Target, the copper chaperone CopZ from Alkalibaculum: MKKTRLCIDGIVDKETQDRVIHQLYNMNGIREAQLSSDKQAIEVIYDEKTSSEEINNHLQNNGYKIFK

Starting antibody Fv: VH: EVQLVESGGGLVQPGGSLRLSCAASGFDIEQFPMHWVRQAPGKGLEWVASIDPDEGDTYYADSVKGRFTISADTSKNTAYLQMNSLRAEDTAVYYCARLVNGVTSYYGFYYWGQGTLVTVSS VL: DIQMTQSPSSLSASVGDRVTITCRASQSIDDDLAWYQQKPGKAPKLLIYSASYLFSGVPSRFSGSRSGTDFTLTISSLQPEDFATYYCQQLYTSPFTFGQGTKVEIK

Predicted complex (target, then binder):
């Protein structure tokens, strides 16, 4: 059980934040995705079926820019 | 890892009382609404009650209003369902559950306990 | 309170069949509907959320759709492991009511 924090460029409105969460749930291995309490990032809990690299690639392939 | 573990089920006579516990781990219950969902033997799912983390607002299904009280003890990371004036129709497996949600809406119950059986019988 | 009317109550189908289950809300609930699969002795498993989004790890043969207050769960090619009871639930406003369930039996 692993966690990652995704800082996504341009993710300030609620509709865009919801779309990112939907996109994450389209992957296998995602346990939970939610907006962080400070509203700066999406926090993702995932299992061995995926990785932080695969999560980043999935979002980037779908048009999201991720910062570290 | 998120886990929910119910306890406190058992056999009770009509008109009796019982308190269920839902011990949560892997998250703080002061940050998430806690819910109870029940299922009578051979029947469907029925949402029962919830407690919000902020002001502690509580919500109940009409079938249990005035008889059941949901509460939380954040120091023990545990939610409770106090069931009073129990009736035969309250016989069910009681699940503790937590939502996964989006920013503006609730998505659904992904986290469930194993359930605890309450039997109300003479 | 919002009532969720689910149909059929039960159905029998063969492996490979397309199965459709419907759920109607008594009033508008936007897309705030979830679908669950439940097998005997187990807690429900979340399949579809927000009417049409597949939850992580759920096979792509499952899909959901909405037309007004009518919601549909479709299994495009029924598999032996899909033998279960399916529930819809509205998550628009409390009480968060469930449909009465649909039992899917494989011949």
């Amino acid at each position: 059980m692993k966690k990652t924090r995704l800082c996504i460029d341009g993710i300030v409105d609620k509709e865009t934040q919801d779309r990112v969460i939907h996109q994450l749930y389209n992957m296998n291995g995602i346990r939970e995705a939610q907006l962080s309490s400070d509203k700066q990032a999406i926090e993702v809990i995932y299992d061995e079926k995926t990785s932080s690299e695969e999560i980043n690639n999935h979002l980037q392939n779908n048009g999201y820019k991720i910062f570290k | 890892e998120v886990q929910l573990v119910e306890s406190g089920g058992g056999l009770v006579q009509p008109g009796g009382s019982l308190r269920l516990s839902c011990a949560a781990s892997g998250f703080d219950i002061e940050q998430f609404p806690m819910h109870w969902v029940r299922q009578a033997p051979g029947k469907g799912l029925e949402w029962v009650a919830s407690i919000d983390p902020d002001e502690g607002d509580t919500y109940y299904a009409d079938s249990v209003k005035g008889r059941f009280t949901i509460s939380a003890d954040t120091s023990k990371n545990t939610a409770y369902l106090q069931m009073n004036s129990l009736r035969a129709e309250d016989t069910a497996v009681y699940y503790c559950a937590r939502l996964v949600n989006g920013v503006t809406s609730y998505y659904g119950f992904y986290y469930w306990g194993q359930g605890t059986l309450v039997t109300v019988s003479s | 309170d919002i009532q969720m009317t689910q149909s059929p109550s039960s159905l029998s189908a063969s492996v490979g069949d397309r199965v459709t289950i419907t759920c109607r809300a008594s009033q508008s609930i936007d897309d705030d509907l979830a679908w669950y699969q439940q097998k005997p002795g187990k807690a429900p498993k979340l399949l579809i959320y927000s009417a049409s989004y597949l939850f992580s790890g759920v096979p792509s043969r499952f899909s959901g759709s909405r037309s007004g207050t009518d919601f549909t769960l479709t299994i495009s090619s029924l598999q032996p492991e899909d033998f279960a009871t399916y529930y819809c639930q509205q998550l628009y406003t409390s009480p968060f009511t469930f449909g009465q369930g649909t039992k899917v039996e494989i011949k």

The site spans helical target residues K14, Q17, D18, I21, H22, Y25 and N26, loop residues M1 and M27 to I30, and strand residues R31 to L35. The Fv engages it mainly through CDR-H3, CDR-L2 and framework residue VL Y49, with numbering sequential along each chain. All structures and binding outcomes here are computed rather than measured.

## Candidate 1

VH Y111S is predicted to hurt binding. The CDR-H3 tyrosine packs against target E32 and hydrogen-bonds to it, whereas the serine variant cannot be placed reliably. Serine probably lacks the necessary bulk.

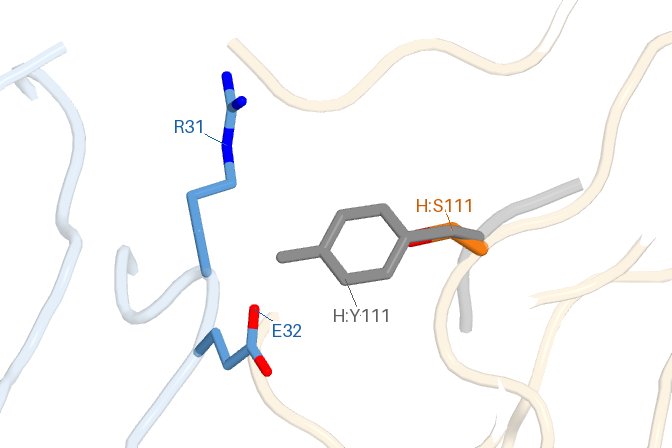
VH Y111S overlaid on the earlier pose near target R31 and E32, with the old side chain gray, the new orange and target residues blue. Each close-up shows one of several predicted models, with close polar atoms joined by dashes; some don't hold up in repeat predictions, and the text doesn't count them.

## Candidate 2

VL Y49N is expected to weaken binding. Y49 hydrogen-bonds to target H22 and lies against H22 and Y25. Asparagine, which yields no dependable model, is polar but presumably too short to replace the ring.

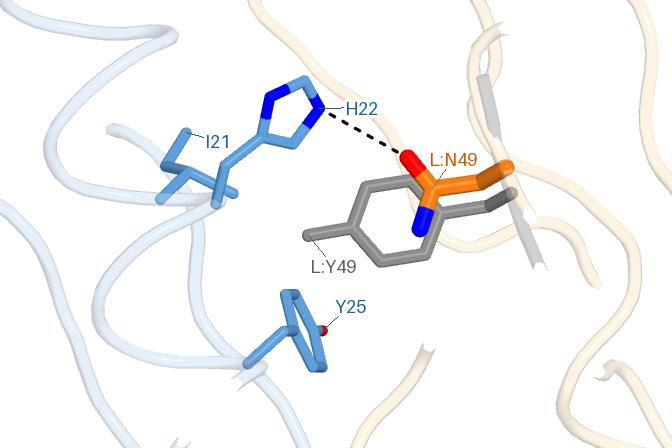
VL Y49N with target I21, H22 and Y25.

## Candidate 3

Predicted affinity rises with VH V100I/VL L54P, which becomes the running best. In CDR-H3, isoleucine keeps valine's packing against target E32. In CDR-L2, proline only grazes target Y25, as leucine does, and elsewhere VH T104 loses its hydrogen bond to target D18. These contacts do not explain the gain, and neither substitution is tested alone.

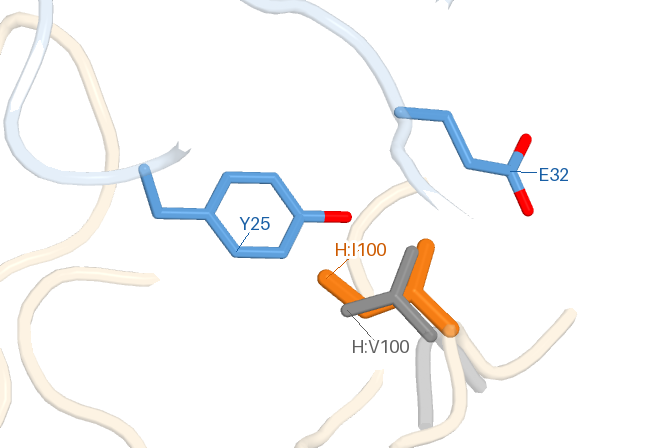
VH V100I with target Y25 and E32.

## Candidate 4

For VH G102D/VH Y107S/VL F55L, computed binding drops sharply. The binding mode becomes uncertain. VH Y107 ordinarily covers target I21, H22 and Y25, VL F55 rests on Y25, and VH G102 skims target D18. Lost aromatic surface and a negative charge near D18 could both contribute.

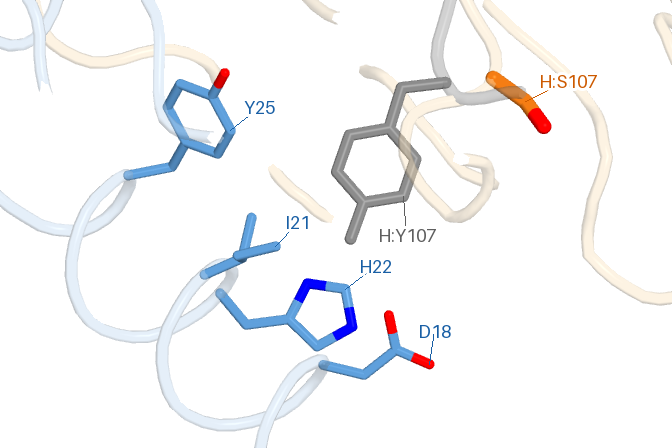
VH Y107S overlaid on the earlier pose near target D18, I21, H22 and Y25.

## Candidate 5

VL S56G is modelled as worse than the running best. Serine packs against target Y25 and I30 and hydrogen-bonds to the backbone of M27, G29 and I30. Glycine makes only a backbone-to-backbone bond with Y25. VH I100 and Y111 also trade contacts with target E32 for ones with Y25 and the R31 backbone, respectively. The serine hydroxyl likely anchors the target loop.

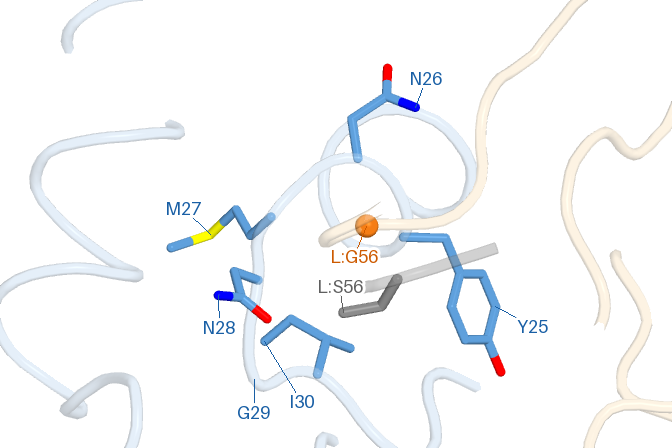
VL S56G with target Y25 through I30.

## Candidate 6

With VL Y49F, the complex is predicted to form far less readily. No reliable pose emerges, although only a hydroxyl is removed. This suggests that the hydrogen bond to target H22 matters beyond the ring's packing.

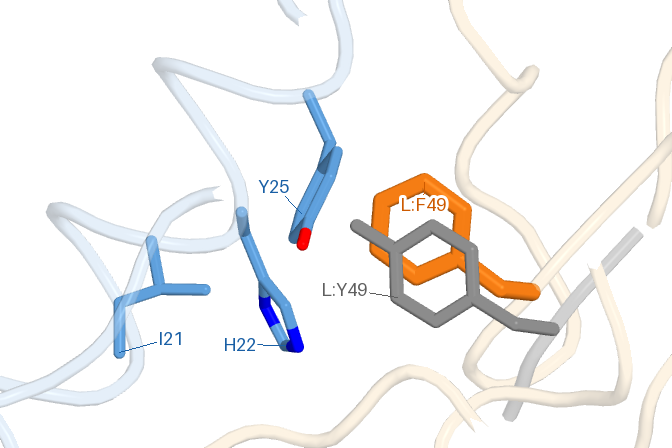
VL Y49F with target I21, H22 and Y25.

## Candidate 7

VL F55Y is predicted to help binding and is carried forward. The ring still packs against target Y25, and the residue now hydrogen-bonds to the target R31 backbone. VH T104 also regains its bond to target D18. The added hydroxyl plausibly secures a polar partner without sacrificing packing.

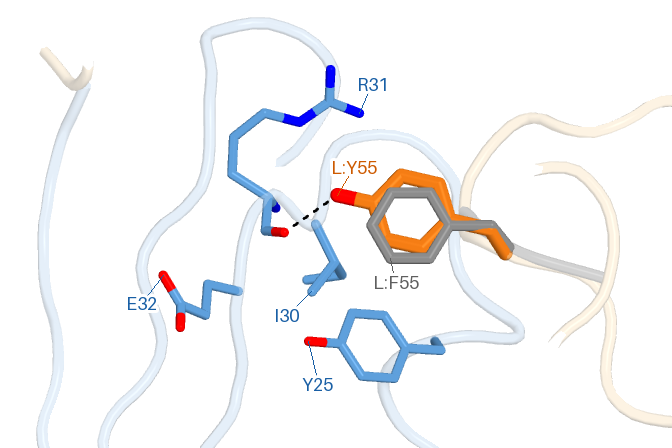
VL F55Y with target Y25, I30, R31 and E32.

## Candidate 8

VH Y107H is expected to weaken binding. In the running best, tyrosine hydrogen-bonds to target D18 and covers I21, H22 and Y25. Histidine merely brushes I21 and Y25, so its smaller, more polar ring seems unable to span this helical face.

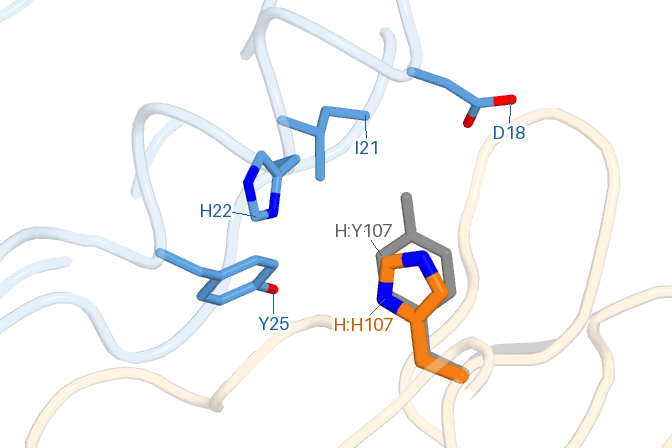
VH Y107H with target D18, I21, H22 and Y25.

## Candidate 9

Predicted affinity falls steeply with VL S50G/Y55D/S56I. The complex cannot be modelled with confidence. VL S50 has only marginal contact with target H22, but VL Y55 and S56 pack against target Y25 and bond to the nearby backbone. Aspartate removes a ring and isoleucine a hydroxyl, though their effects cannot be separated.

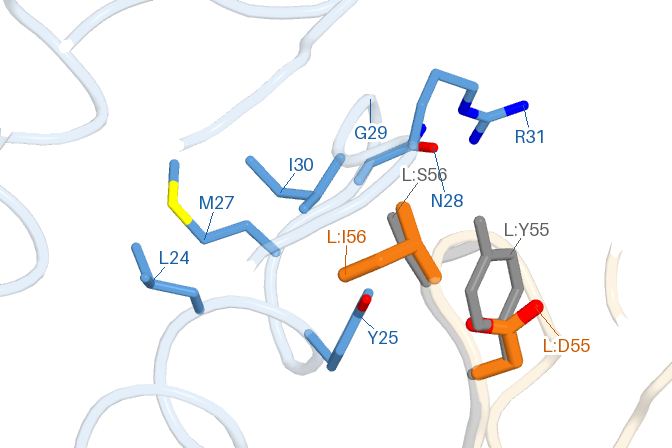
VL S56I and Y55D overlaid on the earlier pose near target L24, Y25 and M27 through R31.

## Candidate 10

For VL Y53T, computed binding decreases greatly. This CDR-L2 tyrosine rests against target H22, and the threonine variant has no well-defined pose. A short, branched side chain probably cannot cover the histidine.

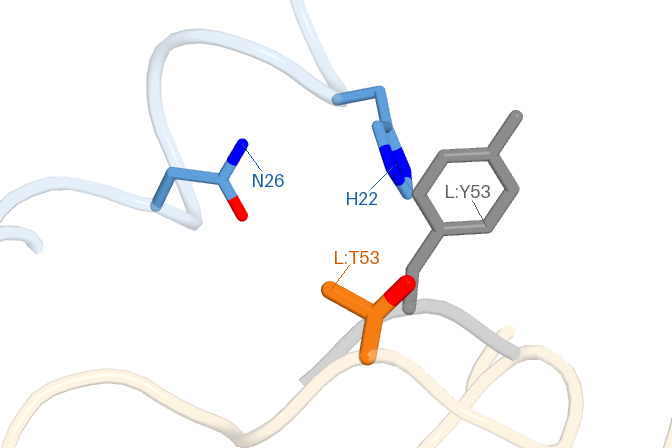
VL Y53T with target H22 and N26.

## Candidate 11

VH V103S makes little predicted difference, and the running best stands. Valine packs against target K14, Q17 and D18. Serine packs only against Q17 but also hydrogen-bonds to it, and the backbone bond to D18 persists. Elsewhere, VH F32 gains contact with target Q34 while VH Y107 loses its bond to D18. Gains and losses appear to cancel.

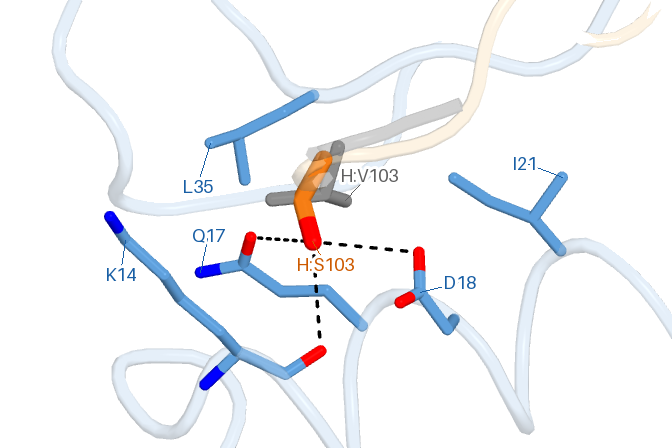
VH V103S with target K14, Q17, D18, I21 and L35.

## Candidate 12

With VH Y106L/Y110A/Y111F, the complex is predicted to form far more readily, making this the running best. Position 106 has no persistent target contact before or after, and A110 gives up tyrosine's hydrogen bond to target R31. F111 loses the bond to target E32 but packs against both R31 and E32. VH F32 gains contact with target Q34, and VH T104 loses its bond to D18.

Alongside Y111S, this suggests that position 111 needs a ring more than a hydroxyl. No single substitution can be credited with the gain.

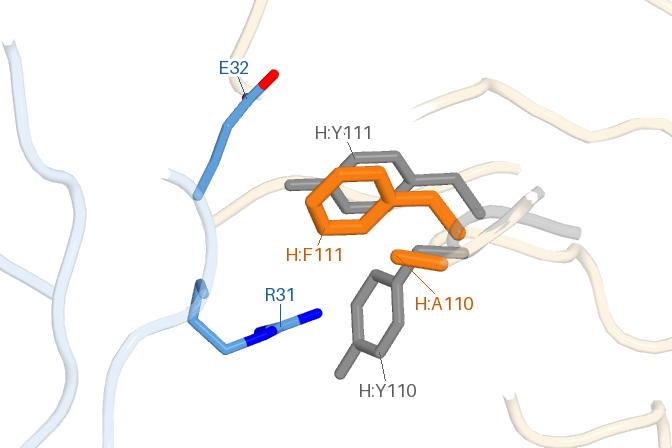
VH Y111F and Y110A with target R31 and E32.

## Candidate 13

VH R98S is predicted to hurt binding severely. This CDR-H3 arginine forms a salt bridge with target E32, and the serine variant cannot be placed with confidence. Serine has neither the charge nor the reach, which likely explains the loss.

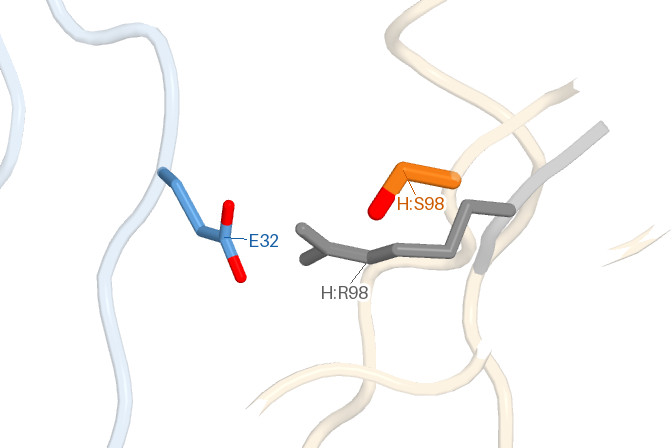
VH R98S with target E32.

## Candidate 14

VL Y53L is expected to weaken binding. Leucine still packs against target H22, so the contacts alone do not explain the decline. Taken with Y53T, it suggests that a flat aromatic ring suits the histidine best.

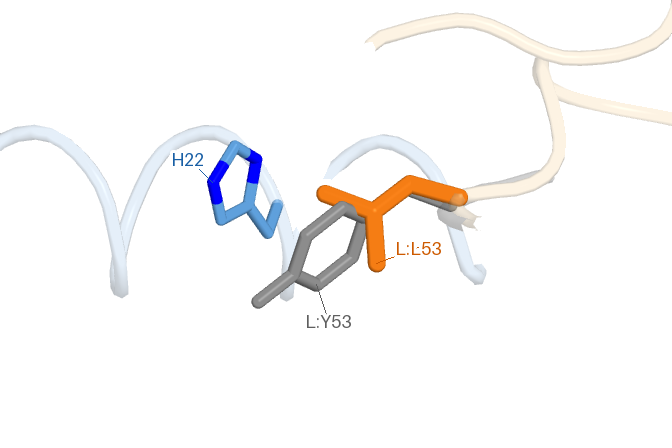
VL Y53L with target H22.

## Candidate 15

Predicted affinity drops sharply with VH T104V/Y107N. No trustworthy pose results. T104, which lies against target K14, loses its hydroxyl, and position 107 loses the tyrosine spanning target D18 to Y25. The result agrees with the other replacements of Y107, but T104V may contribute.

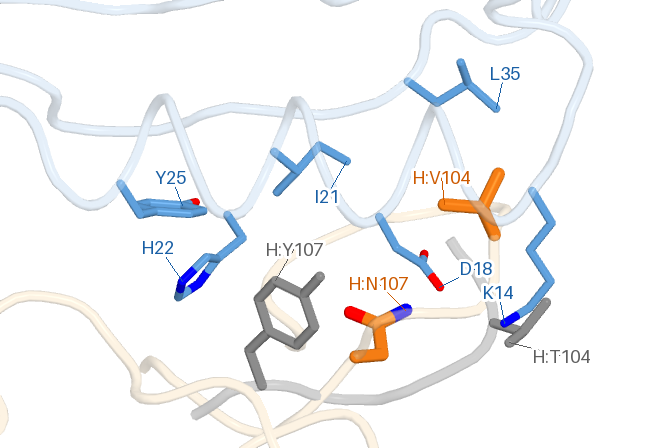
VH Y107N and T104V with target K14, D18, I21, H22, Y25 and L35.

## Candidate 16

For VL Y49W, computed binding falls greatly. Tryptophan keeps the packing against target H22 and Y25 but loses the hydrogen bond to H22. New contacts with target D18, N26 and R31 appear elsewhere, while VH E1, I100 and Y107 lose interactions with target M1, E32 and D18, respectively. The larger ring may shift the interface without replacing the hydroxyl's role.

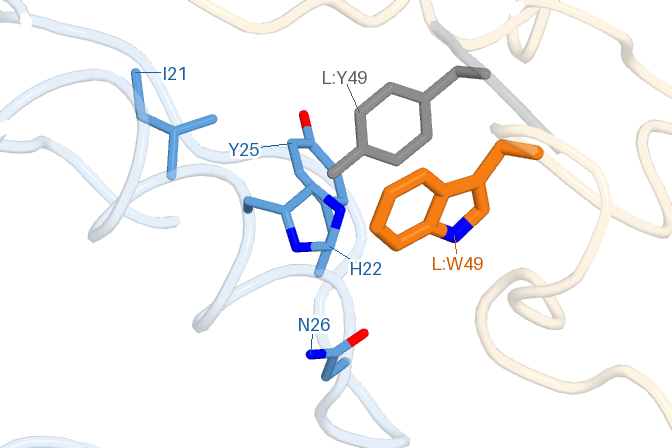
VL Y49W with target I21, H22, Y25 and N26.

## Candidate 17

VL Y49L/P54Q is modelled as far worse than the running best. Its placement is uncertain. Leucine cannot reproduce tyrosine's hydrogen bond to target H22, and glutamine replaces a proline that only skirts target Y25 and N26. The other position 49 variants make Y49L the likelier cause, although it is not isolated.

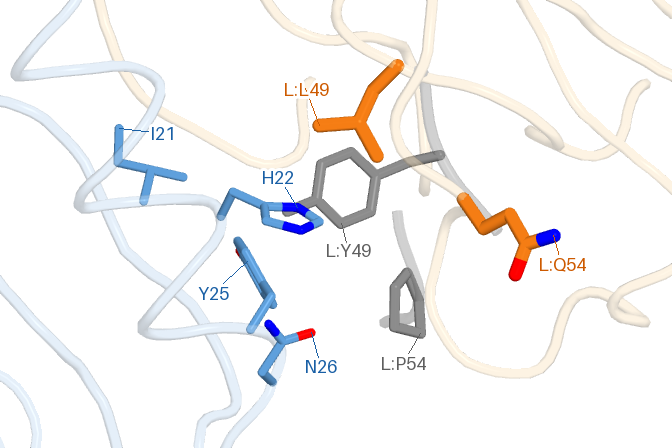
VL Y49L and P54Q with target I21, H22, Y25 and N26.

## Final design and target preferences

The overall best is candidate 12, which carries VH V100I/Y106L/Y110A/Y111F and VL L54P/F55Y. Its interface is confidently modelled, and its predicted binding is far better than that of the starting Fv.

Final sequence: VH: EVQLVESGGGLVQPGGSLRLSCAASGFDIEQFPMHWVRQAPGKGLEWVASIDPDEGDTYYADSVKGRFTISADTSKNTAYLQMNSLRAEDTAVYYCARLINGVTSLYGFAFWGQGTLVTVSS VL: DIQMTQSPSSLSASVGDRVTITCRASQSIDDDLAWYQQKPGKAPKLLIYSASYPYSGVPSRFSGSRSGTDFTLTISSLQPEDFATYYCQQLYTSPFTFGQGTKVEIK

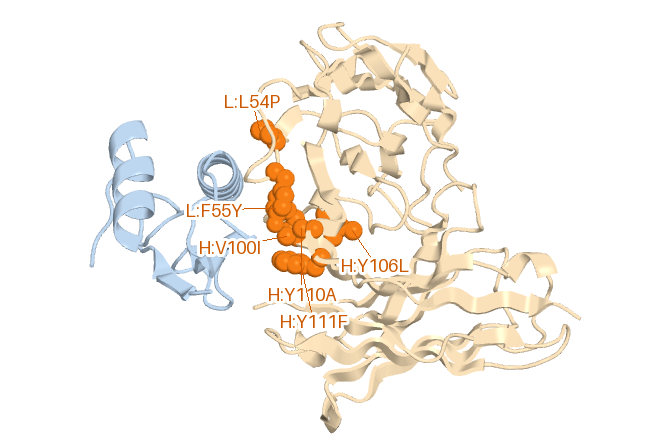
The final complex, with the target pale blue, the binder pale orange and side chains that differ from the start as orange spheres.

The predictions favor tyrosines around target H22 and Y25. VL Y49 appears to need both ring and hydroxyl, VL Y53 supplies a ring against H22, and VH Y107 spans the helix from D18 to Y25. Along the target backbone from M27 to R31, they favor hydrogen bonding from a serine at VL 56 and a tyrosine at VL 55. At target E32, they favor the positive charge of VH R98, with an aromatic ring at VH 111 and an aliphatic side chain at VH 100 alongside.

VH 103 tolerates valine or serine, and the best design does without tyrosine at VH 106 and 110. The changes to avoid, by these predictions, are replacing the tyrosines on the target helix, shrinking VH 111 to serine, and removing the VL S56 side chain or the VH R98 salt bridge.